Side-chain edits in a minibinder against a DUF1540 domain-containing protein

A phenylalanine on a strand, flanked by aliphatic side chains and an arginine, marked the site addressed on the target, a DUF1540 domain-containing protein from unclassified Candidatus Epulonipiscium. The binder was a helical minibinder of 74 residues. All structures and outcomes described here were computed rather than measured, and real binding may differ.

Target sequence: MPRLICNVDTCGHHYDSLCGLNSIGITGSSATTDSETKCSNFITYAGASNSMTGGSLNLDVQCQAVNCTHNERQKCQADFISIAGINAFTESDTECSGFCPK

Starting design: SMVMNLKRAVREIILEYPEKDDARILLSQLDNATTEVEVLKVFARTRKTLAQKQGHNRPLTKSEMARITEAIQN

Predicted structure:
């Protein structure tokens, strides 16, 4: 399970640079660059506040980006990854900064 | 220890910043960090603030990702 720092402060699962989920999905089965990957769990709130209390540094990361060297059977085996997309409006504004092409 | 390796890596990255007043604040926060998660949060807050000031949406570089990964592994 990689250590994950999330920079997507507009996501409803974001809490103090961590993700409040136990598992996330990264899409981009044809990705050759970071910008072609996305966090599929990105969500916005319609007027509700996020009440999650804390998150874990280590997350289970399911990843479709099979061109990444860290991808093993669609799971991320990196020691550290970061999700980029400060002020993201949609999941397409997010990306995995840990993507490393084969 | 891995926490000490992480603090060393993050310190080296902060010392490369051209904004010396910002670097001093971040080094003080880093000195107070005692856990892996606290160290990585100091780093994440630093990079997010600088990226926002520069109008960028990607706070961490590939070089920084690699340096953090190496510190975790050693």
């Amino acid at each position: 399970m990689p250590r994950l720092i999330c920079n997507v402060d507009t996501c409803g699962h974001h809490y103090d640079s961590l993700c409040g989920l136990n598992s996330i999905g990264i899409t981009g089965s044809s990705a050759t660059t970071d910008s072609e990957t996305k966090c599929s769990n990105f969500i916005t709130y319609a007027g509700a506040s996020n009440s999650m209390t804390g998150g874990s540094l280590n997350l289970d990361v399911q990843c479709q980006a099979v061109n990444c060297t860290h991808n093993e059977r669609q799971k991320c085996q990196a020691d550290f990854i970061s999700i980029a997309g400060i002020n993201a409006f949609t999941e397409s504004d997010t990306e995995c900064s840990g993507f490393c092409p084969k | 220890s891995m926490v000490m390796n992480l603090k060393r890596a993050v310190r080296e990255i902060i010392l490369e910043y051209p904004e010396k007043d910002d670097a001093r604040i971040l080094l003080s926060q880093l000195d107070n960090a005692t856990t892996e998660v606290e160290v990585l949060k100091v780093f994440a807050r630093t990079r997010k603030t600088l990226a926002q000031k520069q109008g960028h949406n990607r706070p961490l570089t590939k070089s920084e990702m690699a340096r953090i990964t190496e510190a975790i592994q050693n």

In the starting model, binder helices 3 and 4 supplied the interface. Binder L40, L60, M65, I68 and I72 gathered around that phenylalanine, target F80, while binder E36, K41, K48 and K62 formed salt bridges with target R3, D16, D9 and D34, respectively. Every edit was made in the binder, on the best design so far.

The first variant combined K20E in helix 2 with H56Y in a loop, replacing residues that had no steady hold on the target. The pair was predicted to be neutral for binding relative to the starting design. Neither new side chain engaged the target, which probably explained the result, and the starting design was retained.

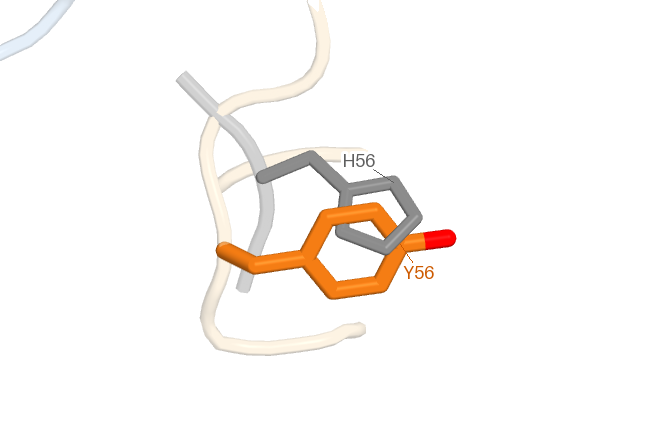
Binder edit H56Y, with the old side chain in gray and the new one in orange; target residues, blue in close-ups, were too distant to be drawn. Here and below, any dashes link polar atoms that lie close in one sampled model; the text counts only contacts that most of the models share.

L40E, R58H and I72M were made together. Binder L40 had rested against target I5, L57 and F80, and binder I72 against target R3 and F80, whereas R58 had no regular partner. With these edits, predicted binding ended up far worse, and the binder could not be placed reliably. A carboxylate in a hydrophobic patch was a plausible cause, although its effect was not isolated.

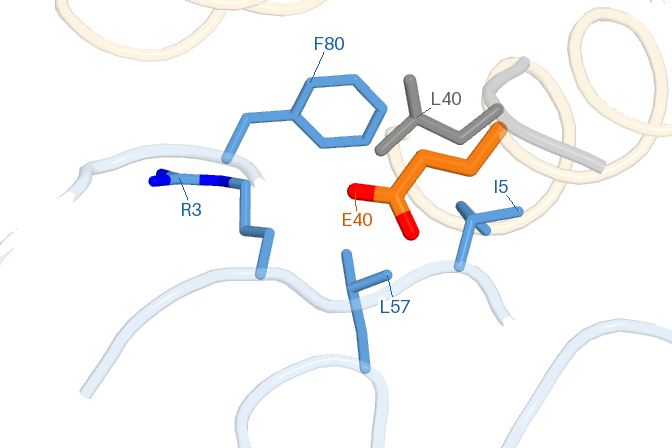
L40E beside target R3, I5, L57 and F80, with the variant laid onto the earlier design's pose.

The next variant carried R47L in helix 3, H56Y in the loop and E70S in helix 4, all at positions without lasting target contacts. Predicted binding improved, and the variant became the best design so far. Binder L47 grazed target I5, N7 and S82, while Y56 and S70 stayed free. Binder A44 now packed against target I5 and hydrogen-bonded through its backbone to target N7. Binder L40 exchanged target I5 for R3, and binder K62 lost its links to target D34 and F99. Helix 3 may have settled more favorably, but no single edit could be credited.

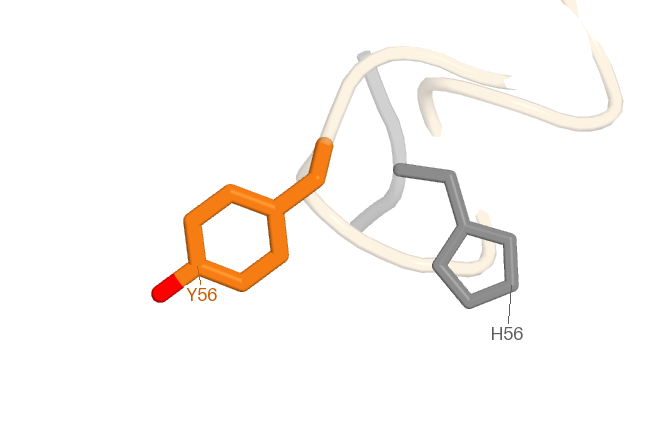
H56Y, with no target residue near enough to be drawn.

M2E and L40Q replaced a methionine that only brushed target R3 and the leucine lying against target R3, L57 and F80. The prediction marked this pair as a heavy loss for binding relative to the best design so far. No dependable pose emerged. Since glutamine is uncharged, the result suggested that polarity alone was unwelcome at binder position 40, though M2E may have contributed.

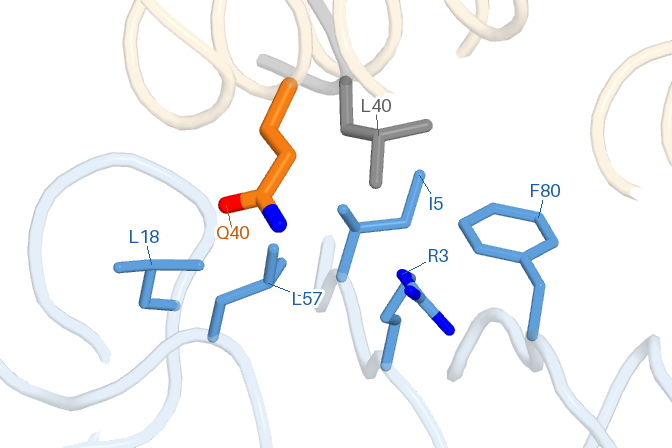
L40Q among target R3, I5, L18, L57 and F80, with the variant superimposed on the earlier design's pose.

P18V changed a binder loop proline that made no persistent contact with the target. Given this edit, the variant was expected to surpass the best design so far in binding, and it was carried forward. The valine did not engage the target either, and binder L60 and M65 lost their packing on target S82 and G98, respectively. The contacts did not explain the gain.

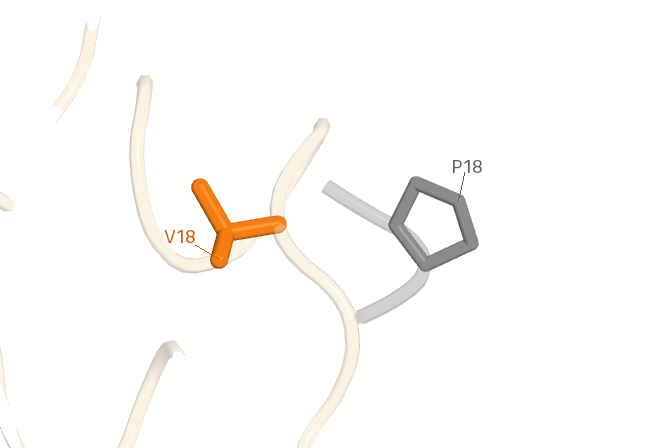
P18V, with the old binder laid onto the new pose and no target residue close enough to be drawn.

A44E was paired with N57Q. Binder A44 had sat against target I5 with its backbone bonded to N7, and binder N57 had touched target A84 and G85 and hydrogen-bonded to the backbone of I86. The edits were predicted to be detrimental to binding. E44 kept the alanine's contacts and added packing on target C6, N7 and S17, with hydrogen bonds to the latter two, while Q57 retained only target G85. The cost of partly burying a charge, or the lost loop hydrogen bond, may have outweighed the added contacts.

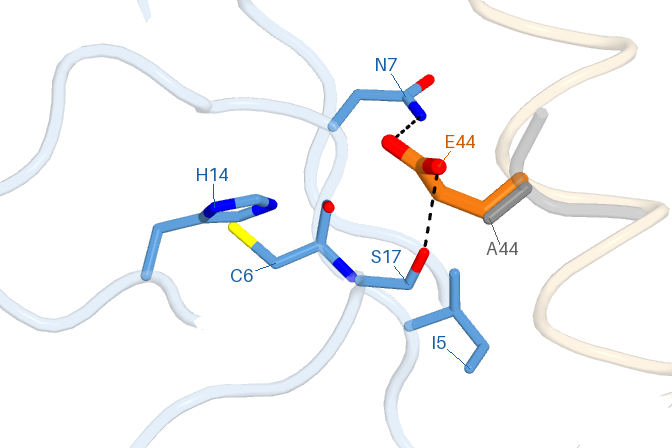
A44E with target I5, C6, N7, H14 and S17.

L47Y replaced the leucine that skimmed target I5, N7 and S82. The binder ended up with about the same predicted binding, and the edit was not kept. The tyrosine packed against target N7 and I86, and binder L40, P59 and M65 picked up target I5, E95 and I81, respectively. Binder A44, however, lost its hold on target I5 and N7, so gains and losses may have cancelled.

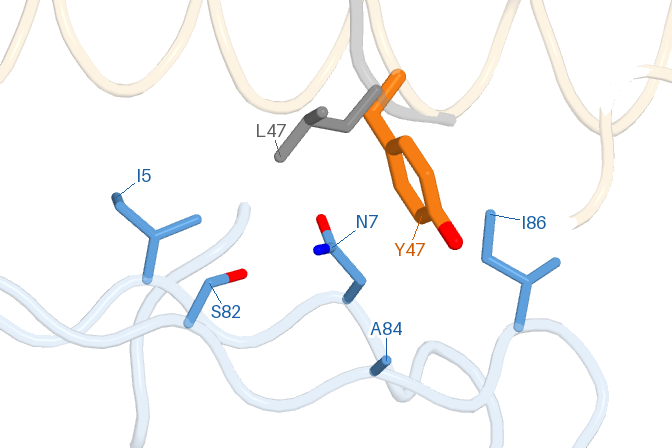
L47Y with target I5, N7, S82, A84 and I86.

E36V, L47T and K62E came next. Binder E36 had lain against target R3 and L57, forming a salt bridge with the arginine, and L47 had made only glancing contacts. Binder K62, engaged again in the best design so far, had paired with target D34 and bonded to the backbone of S97 and F99. Computed binding deteriorated. V36 scarcely reached target L57, T47 grazed target N7 and I86, and E62 had no partner; the bond from binder A44 to target N7 also went. The loss of charge pairing on both helices was a likely reason.

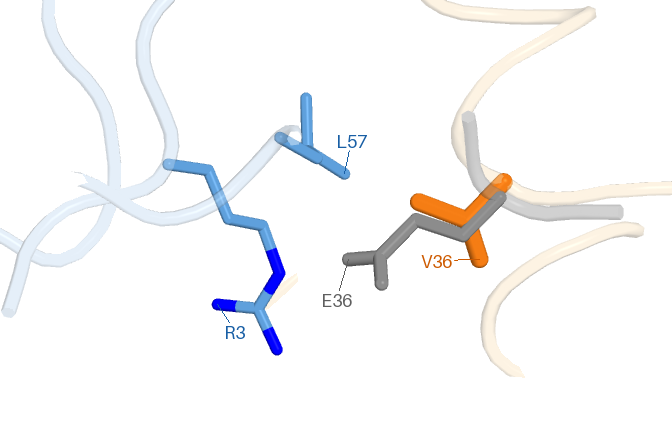
E36V with target R3 and L57.

L40V, R45K and I68F each preserved the broad character of a side chain. Binder L40 had contacted target R3, L57 and F80, R45 had formed a salt bridge with target D16, and I68 had leaned on target F80. The set counted as a predicted loss for binding. V40 reached only target L57, K45 merely brushed target D16 and S17, and F68 stayed on target F80, joined by binder T69. Valine and lysine may both have lacked the reach of the residues they replaced.

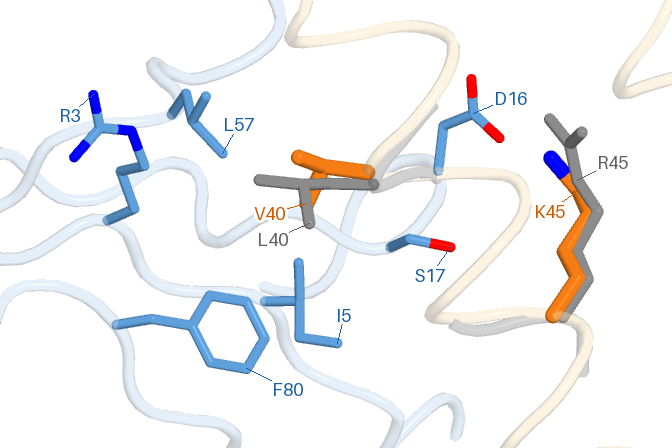
L40V and R45K with target R3, I5, D16, S17, L57 and F80.

E36K and R58K altered the glutamate paired with target R3 and an arginine that by now formed salt bridges with target D34 and E95. Given these edits, the variant was expected to fall far short of the best design so far in binding. Its position on the target was uncertain. Repulsion between binder K36 and target R3 was a reasonable inference, and lysine at binder position 58 may also have failed to span both acids.

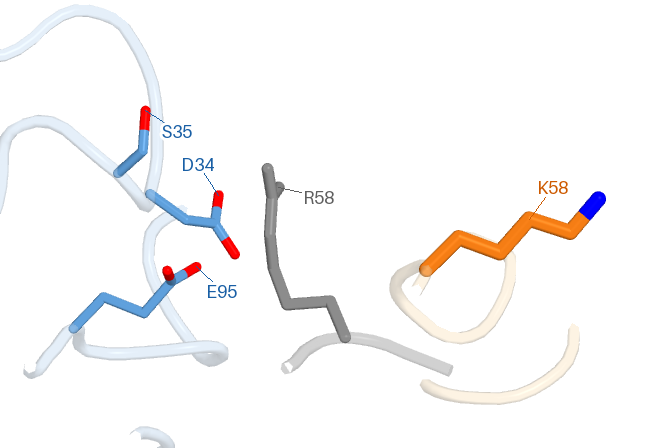
R58K near target D34, S35 and E95, with the variant laid onto the earlier design's pose.

A51F enlarged a helix 3 alanine that lightly touched target I86. The edit was predicted to be harmful to binding. The phenylalanine packed against target I86, as did binder Q52, and binder Q73 gained packing on target D79. These additions did not account for the decline, although the ring may have been too bulky for the helix to sit comfortably.

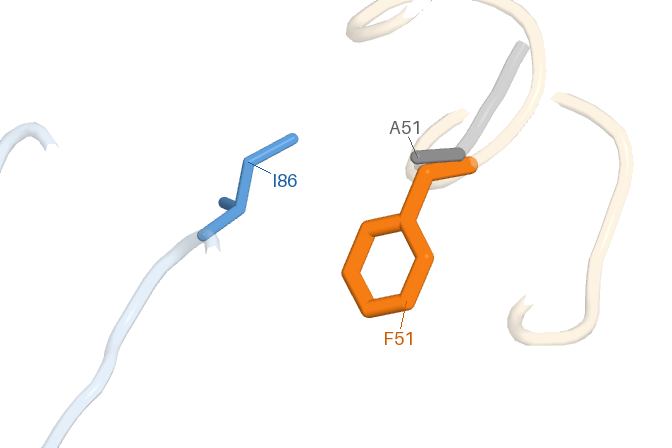
A51F with target I86.

R45E and K62G replaced the arginine paired with target D16 and the lysine that held target D34 and the backbone of S97 and F99. In the model, the binder ended up binding worse. Neither new residue kept a contact, and the salt bridge from binder K48 to target D9 disappeared too. The acidic residues around the site probably favored positive partners, and glycine may also have loosened helix 4.

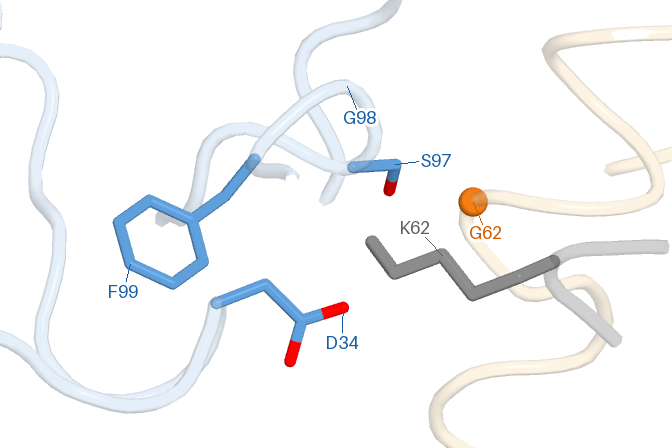
K62G with target D34, S97, G98 and F99.

L40Y and K41L changed neighbors in helix 3: the leucine on target R3, L57 and F80, and a lysine that lay along target D16 and L18 and paired with the aspartate. Predicted binding deteriorated sharply. Y40 kept the leucine's partners and added target I5, whereas L41 retained only target L18. An oversized ring with a polar tip, the missing salt bridge, or both could have been responsible.

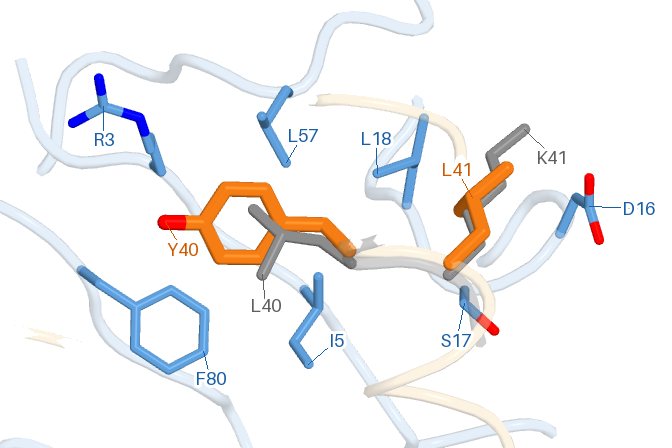
L40Y and K41L with target R3, I5, D16, S17, L18, L57 and F80.

E36N and T69S exchanged the glutamate on target R3 and L57 and a threonine at the fringe of target F80. The pair was a large predicted setback for binding. N36 made no stable contact, S69 grazed target D79 and F80, and binder Q73 gained packing on target D79. Because the threonine had been only marginally involved, losing the salt bridge to target R3 seemed the likelier cause.

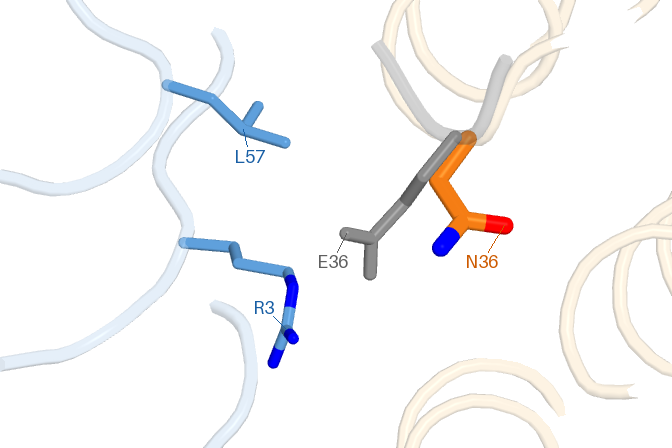
E36N with target R3 and L57.

A44Y and N57S returned to the alanine beside target I5 and N7 and the asparagine beside target A84, G85 and I86. This variant was expected to bind far less well than the best design so far. Y44 spread over target I5, C6, N7, H14 and S17, hydrogen-bonding to the histidine, while S57 disengaged. Among other shifts, binder L40 traded target R3 for I5. As in the A44E variant, a larger residue at binder position 44 accompanied lost loop contacts, so possible crowding could not be separated from the loss of the asparagine.

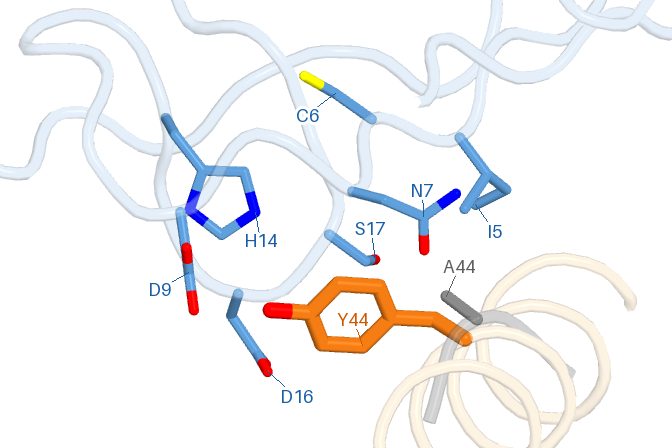
A44Y with target I5, C6, N7, D9, H14, D16 and S17.

E64L and A66S changed helix 4 residues that had no consistent contact with the target. They were predicted to be strongly beneficial for binding, and the variant became the best design so far. Neither new residue engaged the target, but binder Y56, introduced earlier, now packed against target A84 and E95 and hydrogen-bonded to that glutamate. The effect was presumably indirect, perhaps through repositioning of the loop before helix 4, and could not be assigned to either edit alone.

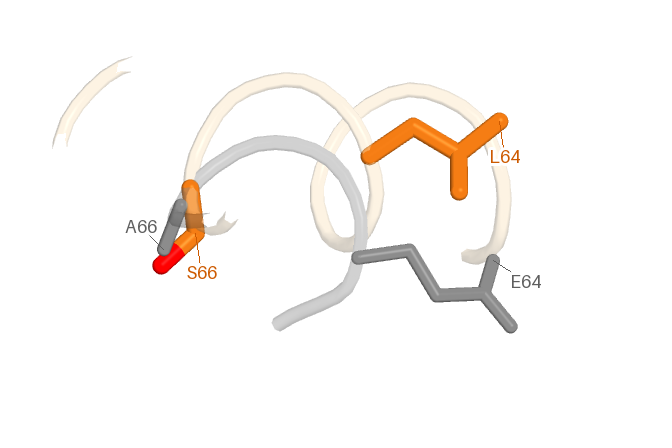
E64L and A66S, with no target residue near enough to be drawn.

L40N, made alone, replaced the leucine that still lay against target R3, L57 and F80. The binder ended up with weaker predicted binding than the best design so far. N40 touched only target L57, although binder Y56 gained a hydrogen bond to target S97. This variant isolated binder position 40 and supported the inference that a shorter, polar side chain could not fill the leucine's place.

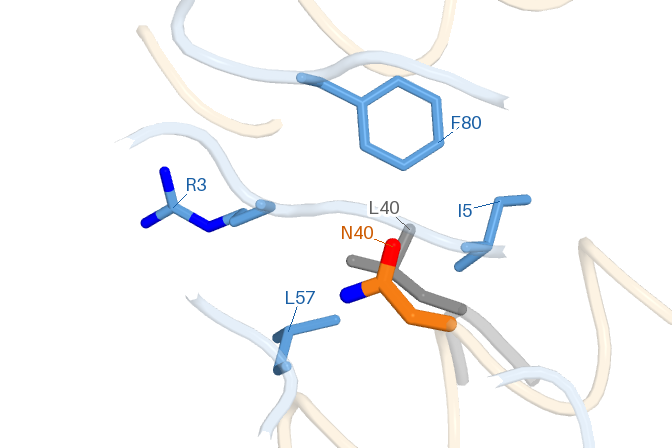
L40N with target R3, I5, L57 and F80.

L40A and I72F shrank the same leucine and enlarged the isoleucine that shared target R3 and F80 with it. Modelled binding declined. A40 kept only target L57, while F72 had the same partners as the isoleucine. The larger ring on helix 4 apparently did not make up for the packing lost from helix 3.

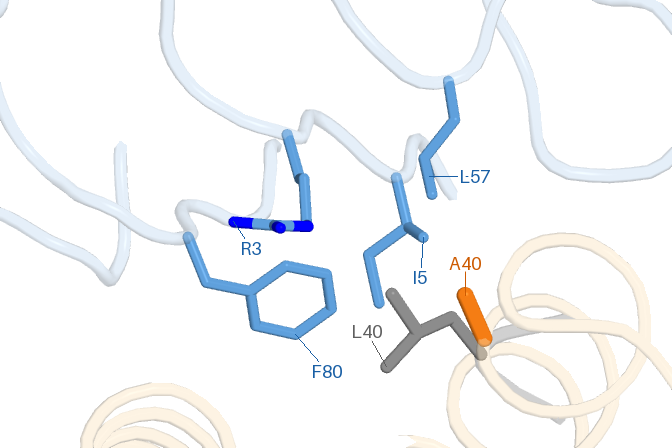
L40A with target R3, I5, L57 and F80.

The best design overall carried P18V, R47L, H56Y, E64L, A66S and E70S. It was predicted to bind far better than the starting design, and its interface was modelled with confidence.

Final design: SMVMNLKRAVREIILEYVEKDDARILLSQLDNATTEVEVLKVFARTLKTLAQKQGYNRPLTKSLMSRITSAIQN

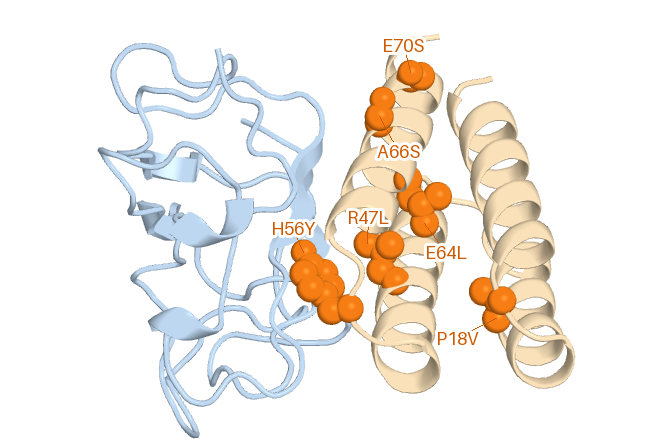
The final complex, with the target in pale blue, the binder in pale orange and the side chains that differed from the start as orange spheres.

Taken together, the predictions favored a hydrophobic center surrounded by matched charges. Binder L40, F43, M65, I68 and I72 covered target F80 in the final model. Leucine appeared to suit position 40 in both size and character, since every variant with a smaller, polar, charged or aromatic residue there fared worse, though only L40N was tested alone. Around this center, the favored design had an acid at binder position 36 facing target R3, and basic residues at binder positions 41 and 45 facing target D16, 48 facing D9, 58 facing E95 and 62 facing D34. It also kept small residues at binder positions 44 and 51, an asparagine at 57, and a tyrosine at 56 lying against target A84 and E95. Much of this evidence came from combined edits.

The predictions disfavored removing or reversing those charges and adding bulk at binder positions 44 and 51, even when the bulk created new contacts. They favored leaving the hydrophobic center and its charged neighbors in place while varying positions with little direct target contact, where all the predicted gains arose.